Antibody Fv design against an Acinetobacter response regulator

The target is a response regulator transcription factor from Acinetobacter, possibly a single domain of it: MIGSSGLEALSKREIQILEKLSRGCTDAEISESIFLSINTVKWHLRKIYNKLQVRSRMEAMNEAKKQGLIE

The starting Fv, with its heavy chain (HC) and light chain (LC) each numbered sequentially: VH: QVQLVQSGAEVKKPGASVKVSCKGSGYTFTKNNMHWVRQAPGQRLEWIGEINPRSANAKYNQKFKGRVTLTVDISASTAYMELSSLRSEDTAVYYCARLLWDDGAPFLDIWGQGTLVTVSS VL: DVVMTQSPLSLPVTPGEPASISCRSSQSLLGDNDVSYLNWYLQKPGQSPQLLIYGASNRDSGVPDRFSGSGSGTDFTLKISRVEAEDVGVYYCMQNAQTPITFGQGTKVEIK

Structure prediction before any mutation:
Amino acid sequence: MIGSSGLEALSKREIQILEKLSRGCTDAEISESIFLSINTVKWHLRKIYNKLQVRSRMEAMNEAKKQGLIE
Amino acid sequence: QVQLVQSGAEVKKPGASVKVSCKGSGYTFTKNNMHWVRQAPGQRLEWIGEINPRSANAKYNQKFKGRVTLTVDISASTAYMELSSLRSEDTAVYYCARLLWDDGAPFLDIWGQGTLVTVSS
Amino acid sequence: DVVMTQSPLSLPVTPGEPASISCRSSQSLLGDNDVSYLNWYLQKPGQSPQLLIYGASNRDSGVPDRFSGSGSGTDFTLKISRVEAEDVGVYYCMQNAQTPITFGQGTKVEIK
Repeated sequence: MIGSSGLEALSKREIQILEKLSRGCTDAEISESIFLSINTVKWHLRKIYNKLQVRSRMEAMNEAKKQGLIE
Repeated sequence: QVQLVQSGAEVKKPGASVKVSCKGSGYTFTKNNMHWVRQAPGQRLEWIGEINPRSANAKYNQKFKGRVTLTVDISASTAYMELSSLRSEDTAVYYCARLLWDDGAPFLDIWGQGTLVTVSS
Repeated sequence: DVVMTQSPLSLPVTPGEPASISCRSSQSLLGDNDVSYLNWYLQKPGQSPQLLIYGASNRDSGVPDRFSGSGSGTDFTLKISRVEAEDVGVYYCMQNAQTPITFGQGTKVEIK
């Protein structure tokens, strides 16, 4: 487990978005399902990509699965 | 101060392997992916691969498929690049570099000093 | 693989004059967030590459304001408004939009 010693954990909202990505949802579908603007969804993706050190949604899903953050 | 310090120069014969180390200091090692890039004499920079130190997930340039292994030792804050079945064209300076994100963009912000690997008979 | 093409490959300049370097990519470098994942590096003789510009137009901390980057998608430019002696070396563009990460051929800037 990577502790609180300098690593920023993913928020509940960020995990929710990752789970939607793993189901194949588009940004628009995520926007509708959790009542956020598309721009706000993209802002969360930017933070997710930074925290996971990945550059795309495919990489984010693969990394999150490897870390046990989603199934 | 963020630093990446690499192991020293190596001279190898064709068919041997080399393992270059890259020790990170001044930052939380597991927060950032480590990239490896090489530069043969007079040539452009060439990406070898990257590794996420939290998951040990690595990606490789297909050019090196089967010959490169990237690993990390979190307790030592050190990344390793091992290149096997060396050929004379593998003679190059090998760099590690840290991936950072800012303003919505990824980039390699801090580079190691480079490790010269010479492959000669 | 994304092919990165720089021009010119050799750029002799007189100190105090401007310099301009072009970089083109074979595919769009635009990320999901409408930011181009294009970076510029300077490699001085005998040194590791050093970051100048990230995200096409953002100067790294400590980089003088005579350096500026522009462009989006596939067509990018690095400008040096007044070249100084310390600016000599090889300039590379780099894409980080997809693997393998790829670099341009380099542009050698030298004092004539």

All structures here are computed, and all outcomes come from scoring their interfaces, so nothing is measured.

1. What happens on changing LC asparagine 96 to arginine, in CDR-L3? Prediction: The variant is inferior by the score, and the starting design remains the incumbent. LC Asn96 hydrogen-bonds to target Arg55, whereas the variant has no reliable placement on the target. Putting one arginine beside another probably causes repulsion and crowding.

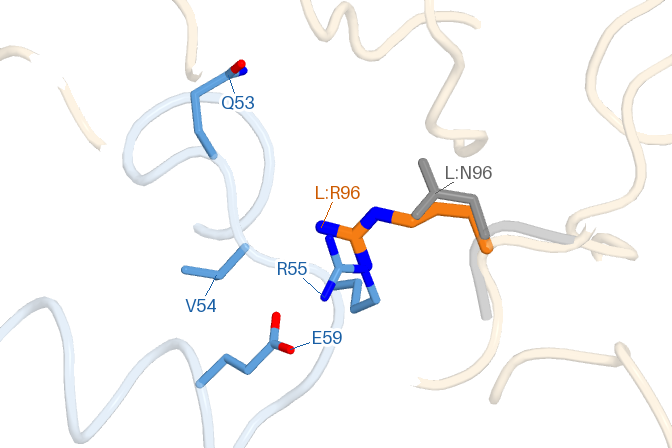
LC asparagine 96 (gray) to arginine (orange), overlaid on the earlier pose, with target Gln53, Val54, Arg55 and Glu59 in blue. Dashes in these pictures mark polar contacts in a single prediction; the text follows the consensus of the predictions, so the two can differ.

2. What comes of changing HC asparagine 33 to threonine in CDR-H1 and HC leucine 99 to threonine in CDR-H3? Prediction: The result is about level, and the incumbent stays. HC Asn33 hydrogen-bonds to target Gln53 and HC Leu99 rests against it, but neither threonine holds a steady contact. HC Trp101 gains packing against target Gln53 and Val54, and HC Asp103 forms a salt bridge with target Arg46, which may compensate.

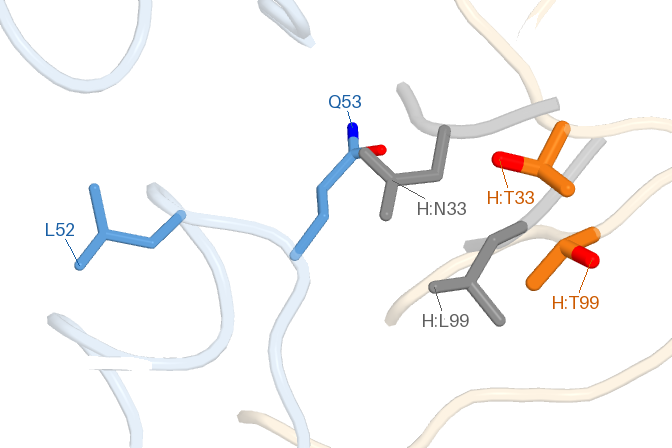
HC asparagine 33 to threonine and HC leucine 99 to threonine, with target Leu52 and Gln53.

3. How does HC lysine 31 to asparagine in CDR-H1 fare alongside LC asparagine 33 to threonine in CDR-L1? Prediction: The pair is superior by the score and becomes the incumbent. HC position 31 only grazes the target either way. Where LC Asn33 merely brushes target Arg46, threonine lies against target Leu45, Arg46 and Tyr49 and hydrogen-bonds to that arginine through its own backbone. Nearby, LC Asp34 and Val35 gain contact with target Lys42 and Arg46, respectively. Threonine's methyl group may help seat the loop, though this step cannot separate the substitutions.

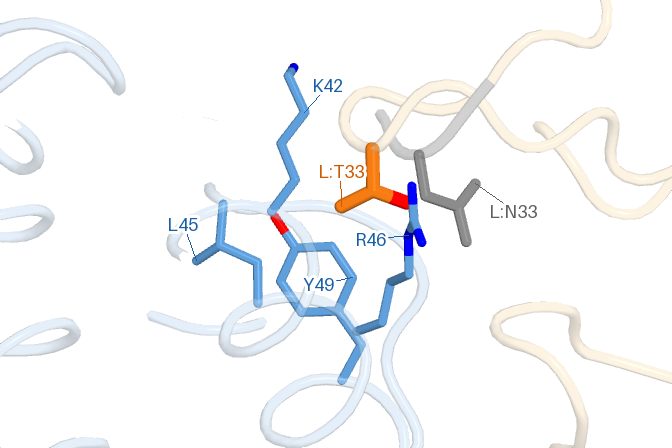
LC asparagine 33 to threonine, with target Lys42, Leu45, Arg46 and Tyr49.

4. What does HC serine 55 to asparagine do in CDR-H2? Prediction: It brings a predicted loss and is dropped. Serine hydrogen-bonds to target Glu63, which asparagine hardly contacts. Hydrogen bonds from HC Asn33, Asn52 and Arg54 to the target backbone at Lys51 through Gln53 also disappear, suggesting that the larger side chain displaces its neighbors.

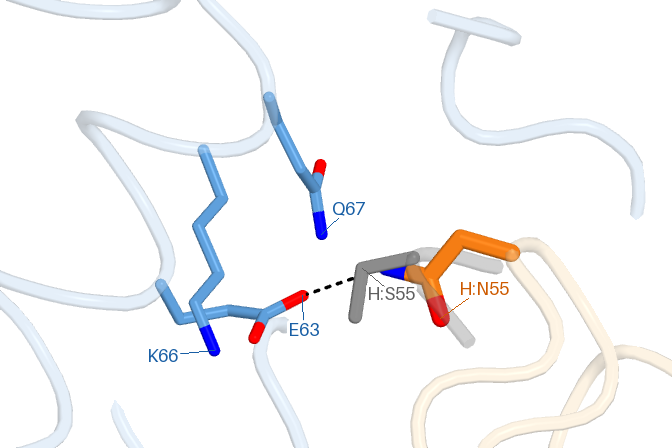
HC serine 55 to asparagine, with target Glu63, Lys66 and Gln67.

5. What if CDR-H1 takes both HC asparagine 32 to glutamine and HC asparagine 33 to tyrosine? Prediction: The predicted loss is large, and neither is kept. In the incumbent, HC Asn32 skims target Gln53 while HC Asn33 hydrogen-bonds to it. The variant cannot be placed with confidence. A tyrosine ring may be too bulky for so close an approach, but the glutamine could also contribute.

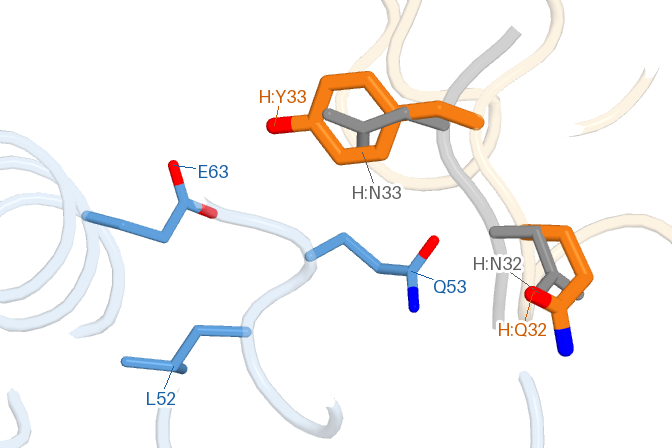
HC asparagine 33 to tyrosine and HC asparagine 32 to glutamine, with target Leu52, Gln53 and Glu63.

6. What follows from HC histidine 35 to aspartate in CDR-H1 with HC asparagine 52 to histidine in CDR-H2? Prediction: The score is essentially unchanged, so the incumbent stands. HC position 35 stays at the fringe of target Arg55. HC His52 preserves asparagine's hydrogen bonds to target Glu63 and the Leu52 backbone and adds packing against that glutamate, so it appears able to fill the same polar role.

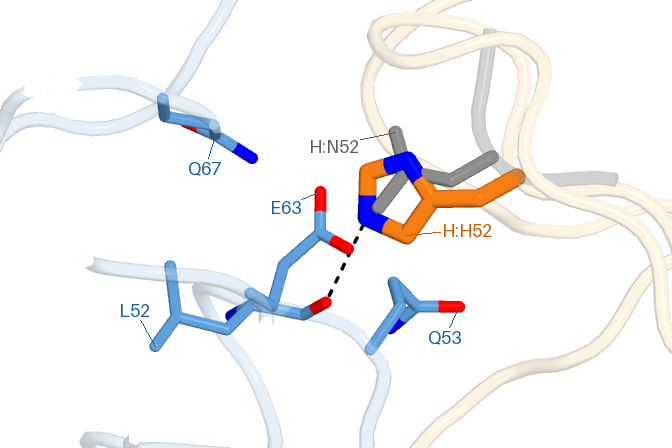
HC asparagine 52 to histidine, with target Leu52, Gln53, Glu63 and Gln67.

7. How does LC tyrosine 37 to tryptophan, in CDR-L1, compare? Prediction: It is far inferior by the score and is discarded. Tyrosine lies against target Arg55 and hydrogen-bonds to its backbone. With tryptophan, no dependable complex emerges. The larger ring lacks the hydroxyl and probably cannot reproduce that fit.

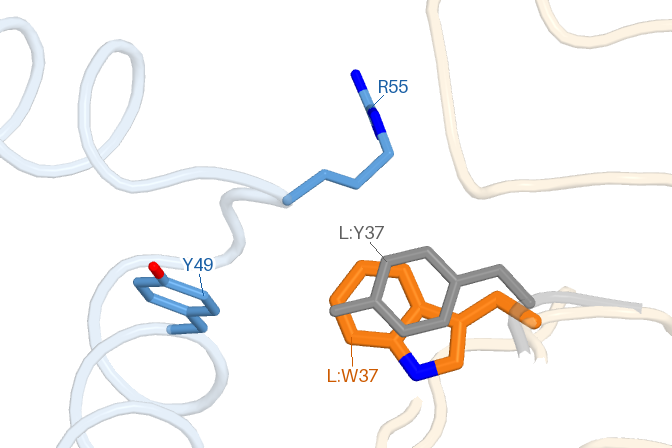
LC tyrosine 37 to tryptophan, with target Tyr49 and Arg55.

8. What is the effect of HC lysine 59 to glutamate in CDR-H2 plus HC glycine 104 to glutamate in CDR-H3? Prediction: A large predicted loss leaves the incumbent in place. HC Lys59, although near the like charge of target Arg55, forms a salt bridge with target Glu59, while HC Gly104 scarcely meets target Arg46. The variant's placement is uncertain. Repulsion from target Glu59 is a plausible cause, as is the loss of glycine's flexibility.

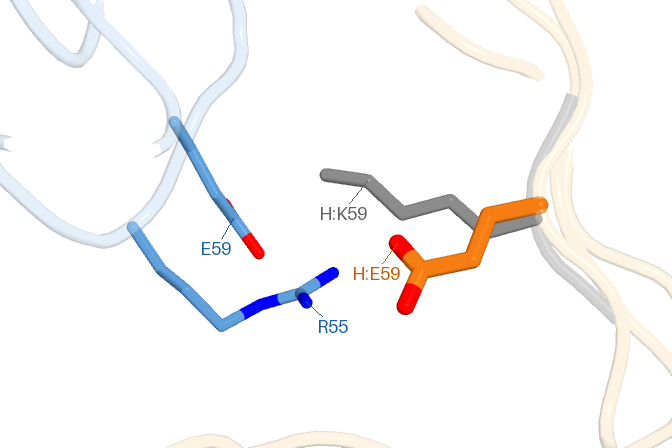
HC lysine 59 to glutamate, overlaid on the earlier pose, with target Arg55 and Glu59.

9. What about LC aspartate 32 to isoleucine, in CDR-L1? Prediction: This substitution is inferior by the score and is not kept. Aspartate rests against target Tyr49 and hydrogen-bonds to it, to the target Arg57 backbone and, through its own backbone, to target Lys42. Isoleucine offers only packing against target Leu45 and Tyr49, and LC Thr33 loses contact with those residues. Nonpolar bulk seems an incomplete replacement for the hydrogen bonds.

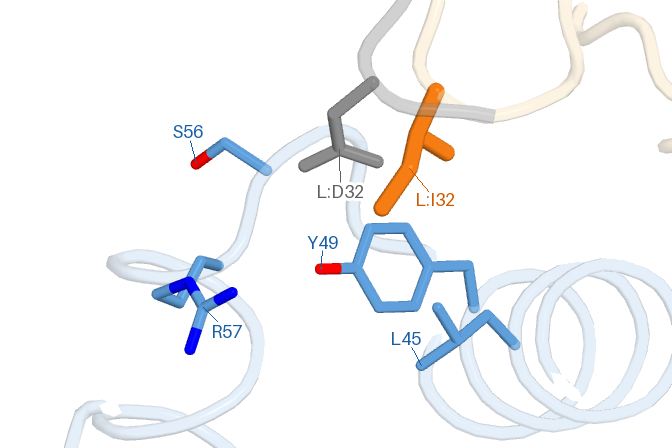
LC aspartate 32 to isoleucine, with target Leu45, Tyr49, Ser56 and Arg57.

10. Where do HC alanine 58 to threonine in CDR-H2 and HC aspartate 103 to asparagine in CDR-H3 lead? Prediction: They give a large predicted gain, and both join the incumbent. Neither position contacts the target consistently, before or after. Elsewhere, HC Ser55 gains packing against target Lys66, and HC Lys59 loses its salt bridge with target Glu59. These contacts do not explain the gain, and neither substitution can be credited alone.

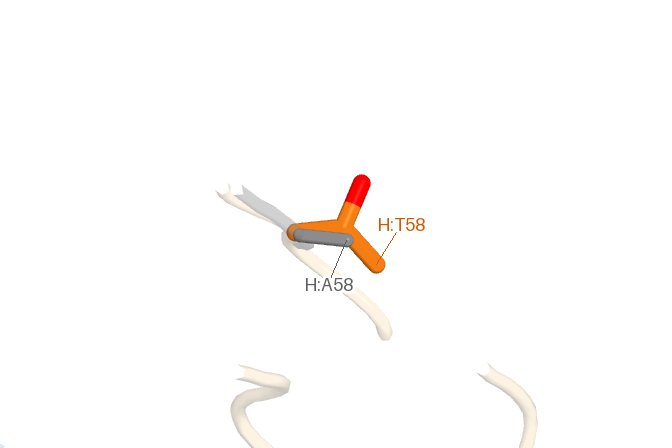
HC alanine 58 to threonine, with no target residue near enough to draw.

11. What results from HC serine 55 to threonine in CDR-H2 together with LC tyrosine 37 to arginine in CDR-L1? Prediction: By the score, the pair is far inferior, and it is set aside. The serine engages target Glu63 and Lys66, and the tyrosine holds target Arg55, but the variant finds no trustworthy orientation. The new arginine may repel target Arg55, and threonine's branch may crowd the serine's site.

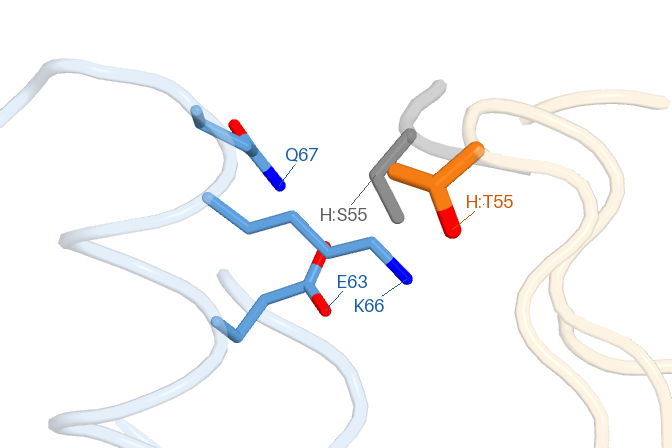
HC serine 55 to threonine, with target Glu63, Lys66 and Gln67.

12. How does the design respond to HC tryptophan 101 to phenylalanine, in CDR-H3? Prediction: A predicted gain makes this the incumbent. Phenylalanine keeps tryptophan's packing against target Tyr49 and Asn50 and extends it to Gln53 and Val54. The smaller ring appears to settle more closely where the target's helix gives way to a loop. That seems to outweigh weakened contacts elsewhere, including the lost packing of HC Arg54 against target Leu7 and of HC Ser55 against target Lys66.

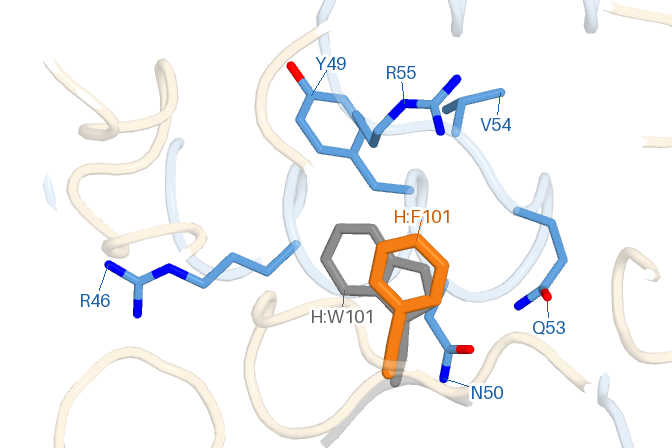
HC tryptophan 101 to phenylalanine, with target Arg46, Tyr49, Asn50, Gln53, Val54 and Arg55.

13. What does LC threonine 99 to serine do in CDR-L3? Prediction: It roughly ties with the incumbent, which is retained. Either side chain only brushes target Arg55, so the methyl group seems unimportant. HC Lys59 regains its salt bridge with target Glu59 and HC Pro106 meets target Arg55, without evident benefit.

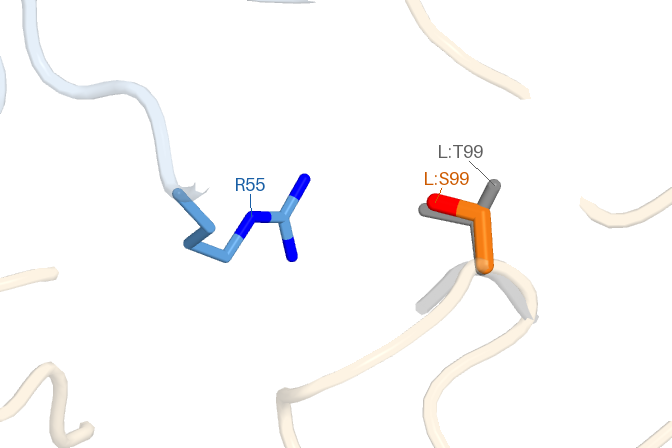
LC threonine 99 to serine, with target Arg55.

14. What happens with HC asparagine 31 to lysine and HC phenylalanine 101 to tryptophan, which restore starting residues in CDR-H1 and CDR-H3? Prediction: The outcome is a predicted loss, and the incumbent holds. HC Asn31 by now rests against target Leu7, which lysine only grazes. Tryptophan gives up the packing against target Gln53 and Val54, although HC Arg54 recovers its contact with target Leu7. This agrees with step 12 but leaves the contribution of HC position 31 unresolved.

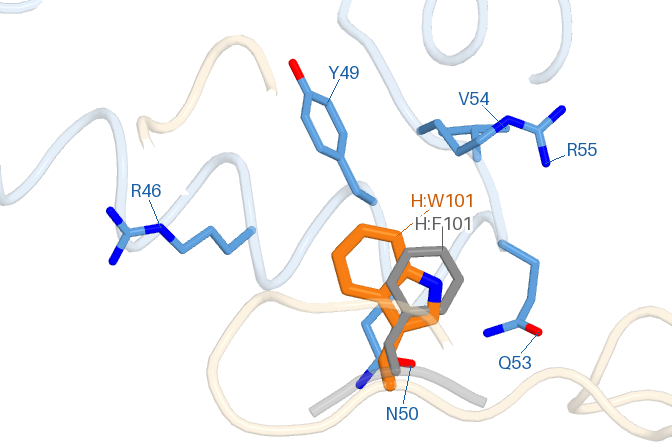
HC phenylalanine 101 to tryptophan, with target Arg46, Tyr49, Asn50, Gln53, Val54 and Arg55.

15. How does LC threonine 33 to asparagine, a reversal in CDR-L1, fare by itself? Prediction: It is far inferior by the score, so threonine stays. Asparagine retains the backbone hydrogen bond to target Arg46 and the packing against target Arg46 and Tyr49, but loses target Leu45. Threonine's methyl group plausibly suits that nonpolar side chain, though the contact change is modest for so large a loss. The result supports a role for threonine in step 3.

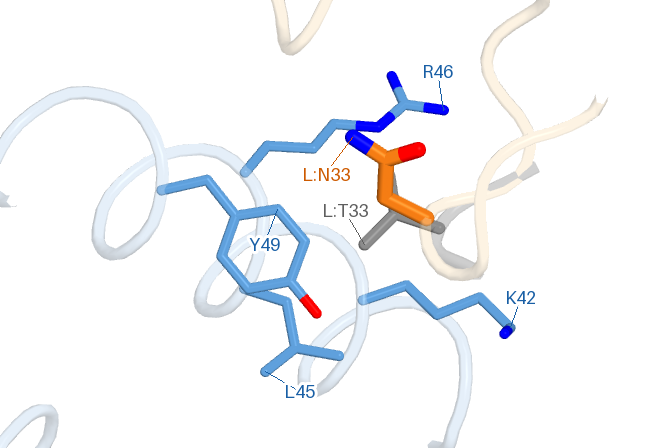
LC threonine 33 to asparagine, with target Lys42, Leu45, Arg46 and Tyr49.

16. What comes of LC aspartate 32 to alanine, in CDR-L1? Prediction: There is a large predicted loss, and aspartate is retained. Aspartate links the loop to target Lys42, Tyr49 and Arg57, whereas the alanine variant has no convincing placement. Alanine lacks both the carboxylate and the bulk of isoleucine, which may be why this loss is larger than that in step 9.

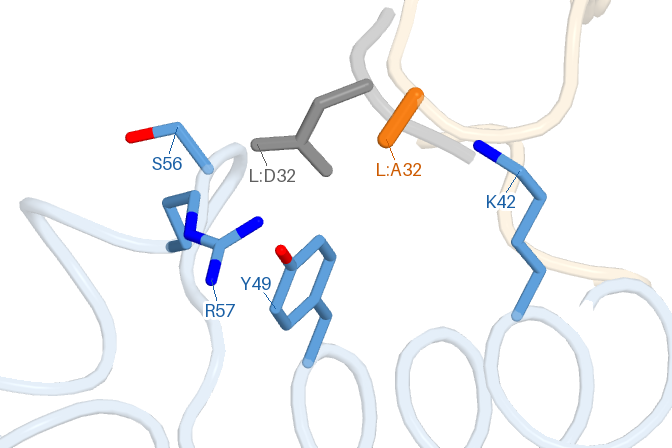
LC aspartate 32 to alanine, overlaid on the earlier pose, with target Lys42, Tyr49, Ser56 and Arg57.

17. What if HC phenylalanine 101 to histidine in CDR-H3 accompanies LC aspartate 32 to serine in CDR-L1? Prediction: The combination is far inferior by the score and is not adopted. Both incumbent residues lie against target Tyr49, and with their replacements the complex cannot be modelled reliably. Histidine is more polar than phenylalanine, and serine is shorter than aspartate and uncharged, so either or both could be responsible.

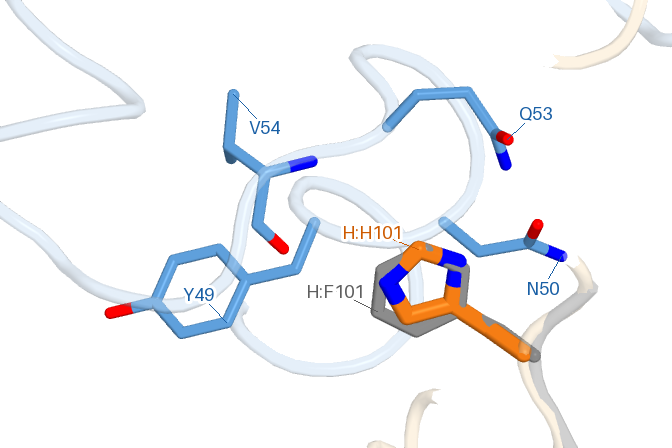
HC phenylalanine 101 to histidine, overlaid on the earlier pose, with target Tyr49, Asn50, Gln53 and Val54.

The best design overall carries HC Asn31, Thr58, Phe101 and Asn103 and LC Thr33, from steps 3, 10 and 12. It is far superior to the start by the score, and its interface is predicted with confidence.

Its sequence: VH: QVQLVQSGAEVKKPGASVKVSCKGSGYTFTNNNMHWVRQAPGQRLEWIGEINPRSANTKYNQKFKGRVTLTVDISASTAYMELSSLRSEDTAVYYCARLLFDNGAPFLDIWGQGTLVTVSS VL: DVVMTQSPLSLPVTPGEPASISCRSSQSLLGDTDVSYLNWYLQKPGQSPQLLIYGASNRDSGVPDRFSGSGSGTDFTLKISRVEAEDVGVYYCMQNAQTPITFGQGTKVEIK

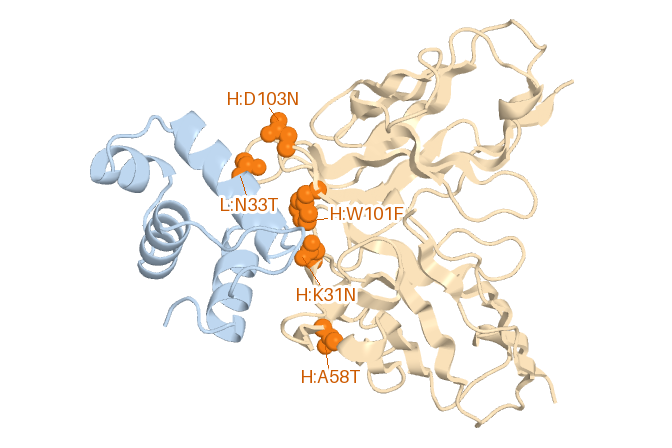
The whole final complex, with the target pale blue, the binder pale orange and the side chains that differ from the start as orange spheres.

What does this target want from a binder? Along the target helix bearing Lys42, Leu45, Arg46 and Tyr49, the predictions favor a hydrogen-bonding aspartate at LC 32 beside a compact, methyl-bearing threonine at LC 33. At HC 101 they favor an aromatic ring, phenylalanine over tryptophan, covering target Tyr49, Asn50, Gln53 and Val54. Target Arg55 is met by acidic or neutral polar partners: HC Glu50, LC Tyr37 and LC Asn96. Target Glu63 takes hydrogen bonds from a small serine at HC 55 and from HC Asn52 and Asn57, with histidine apparently tolerated at HC 52.

HC Asn33 and Leu99 engage target Gln53, though replacing both with threonine is about neutral. HC Thr58 and Asn103 are favored as a pair, for reasons the contacts do not reveal.

The predictions argue against arginine at LC 96, tryptophan at LC 37, asparagine at HC 55 or LC 33, and nonpolar residues at LC 32. Tyrosine at HC 33, glutamate at HC 59 and arginine at LC 37 also look unfavorable, but that evidence comes only from paired substitutions.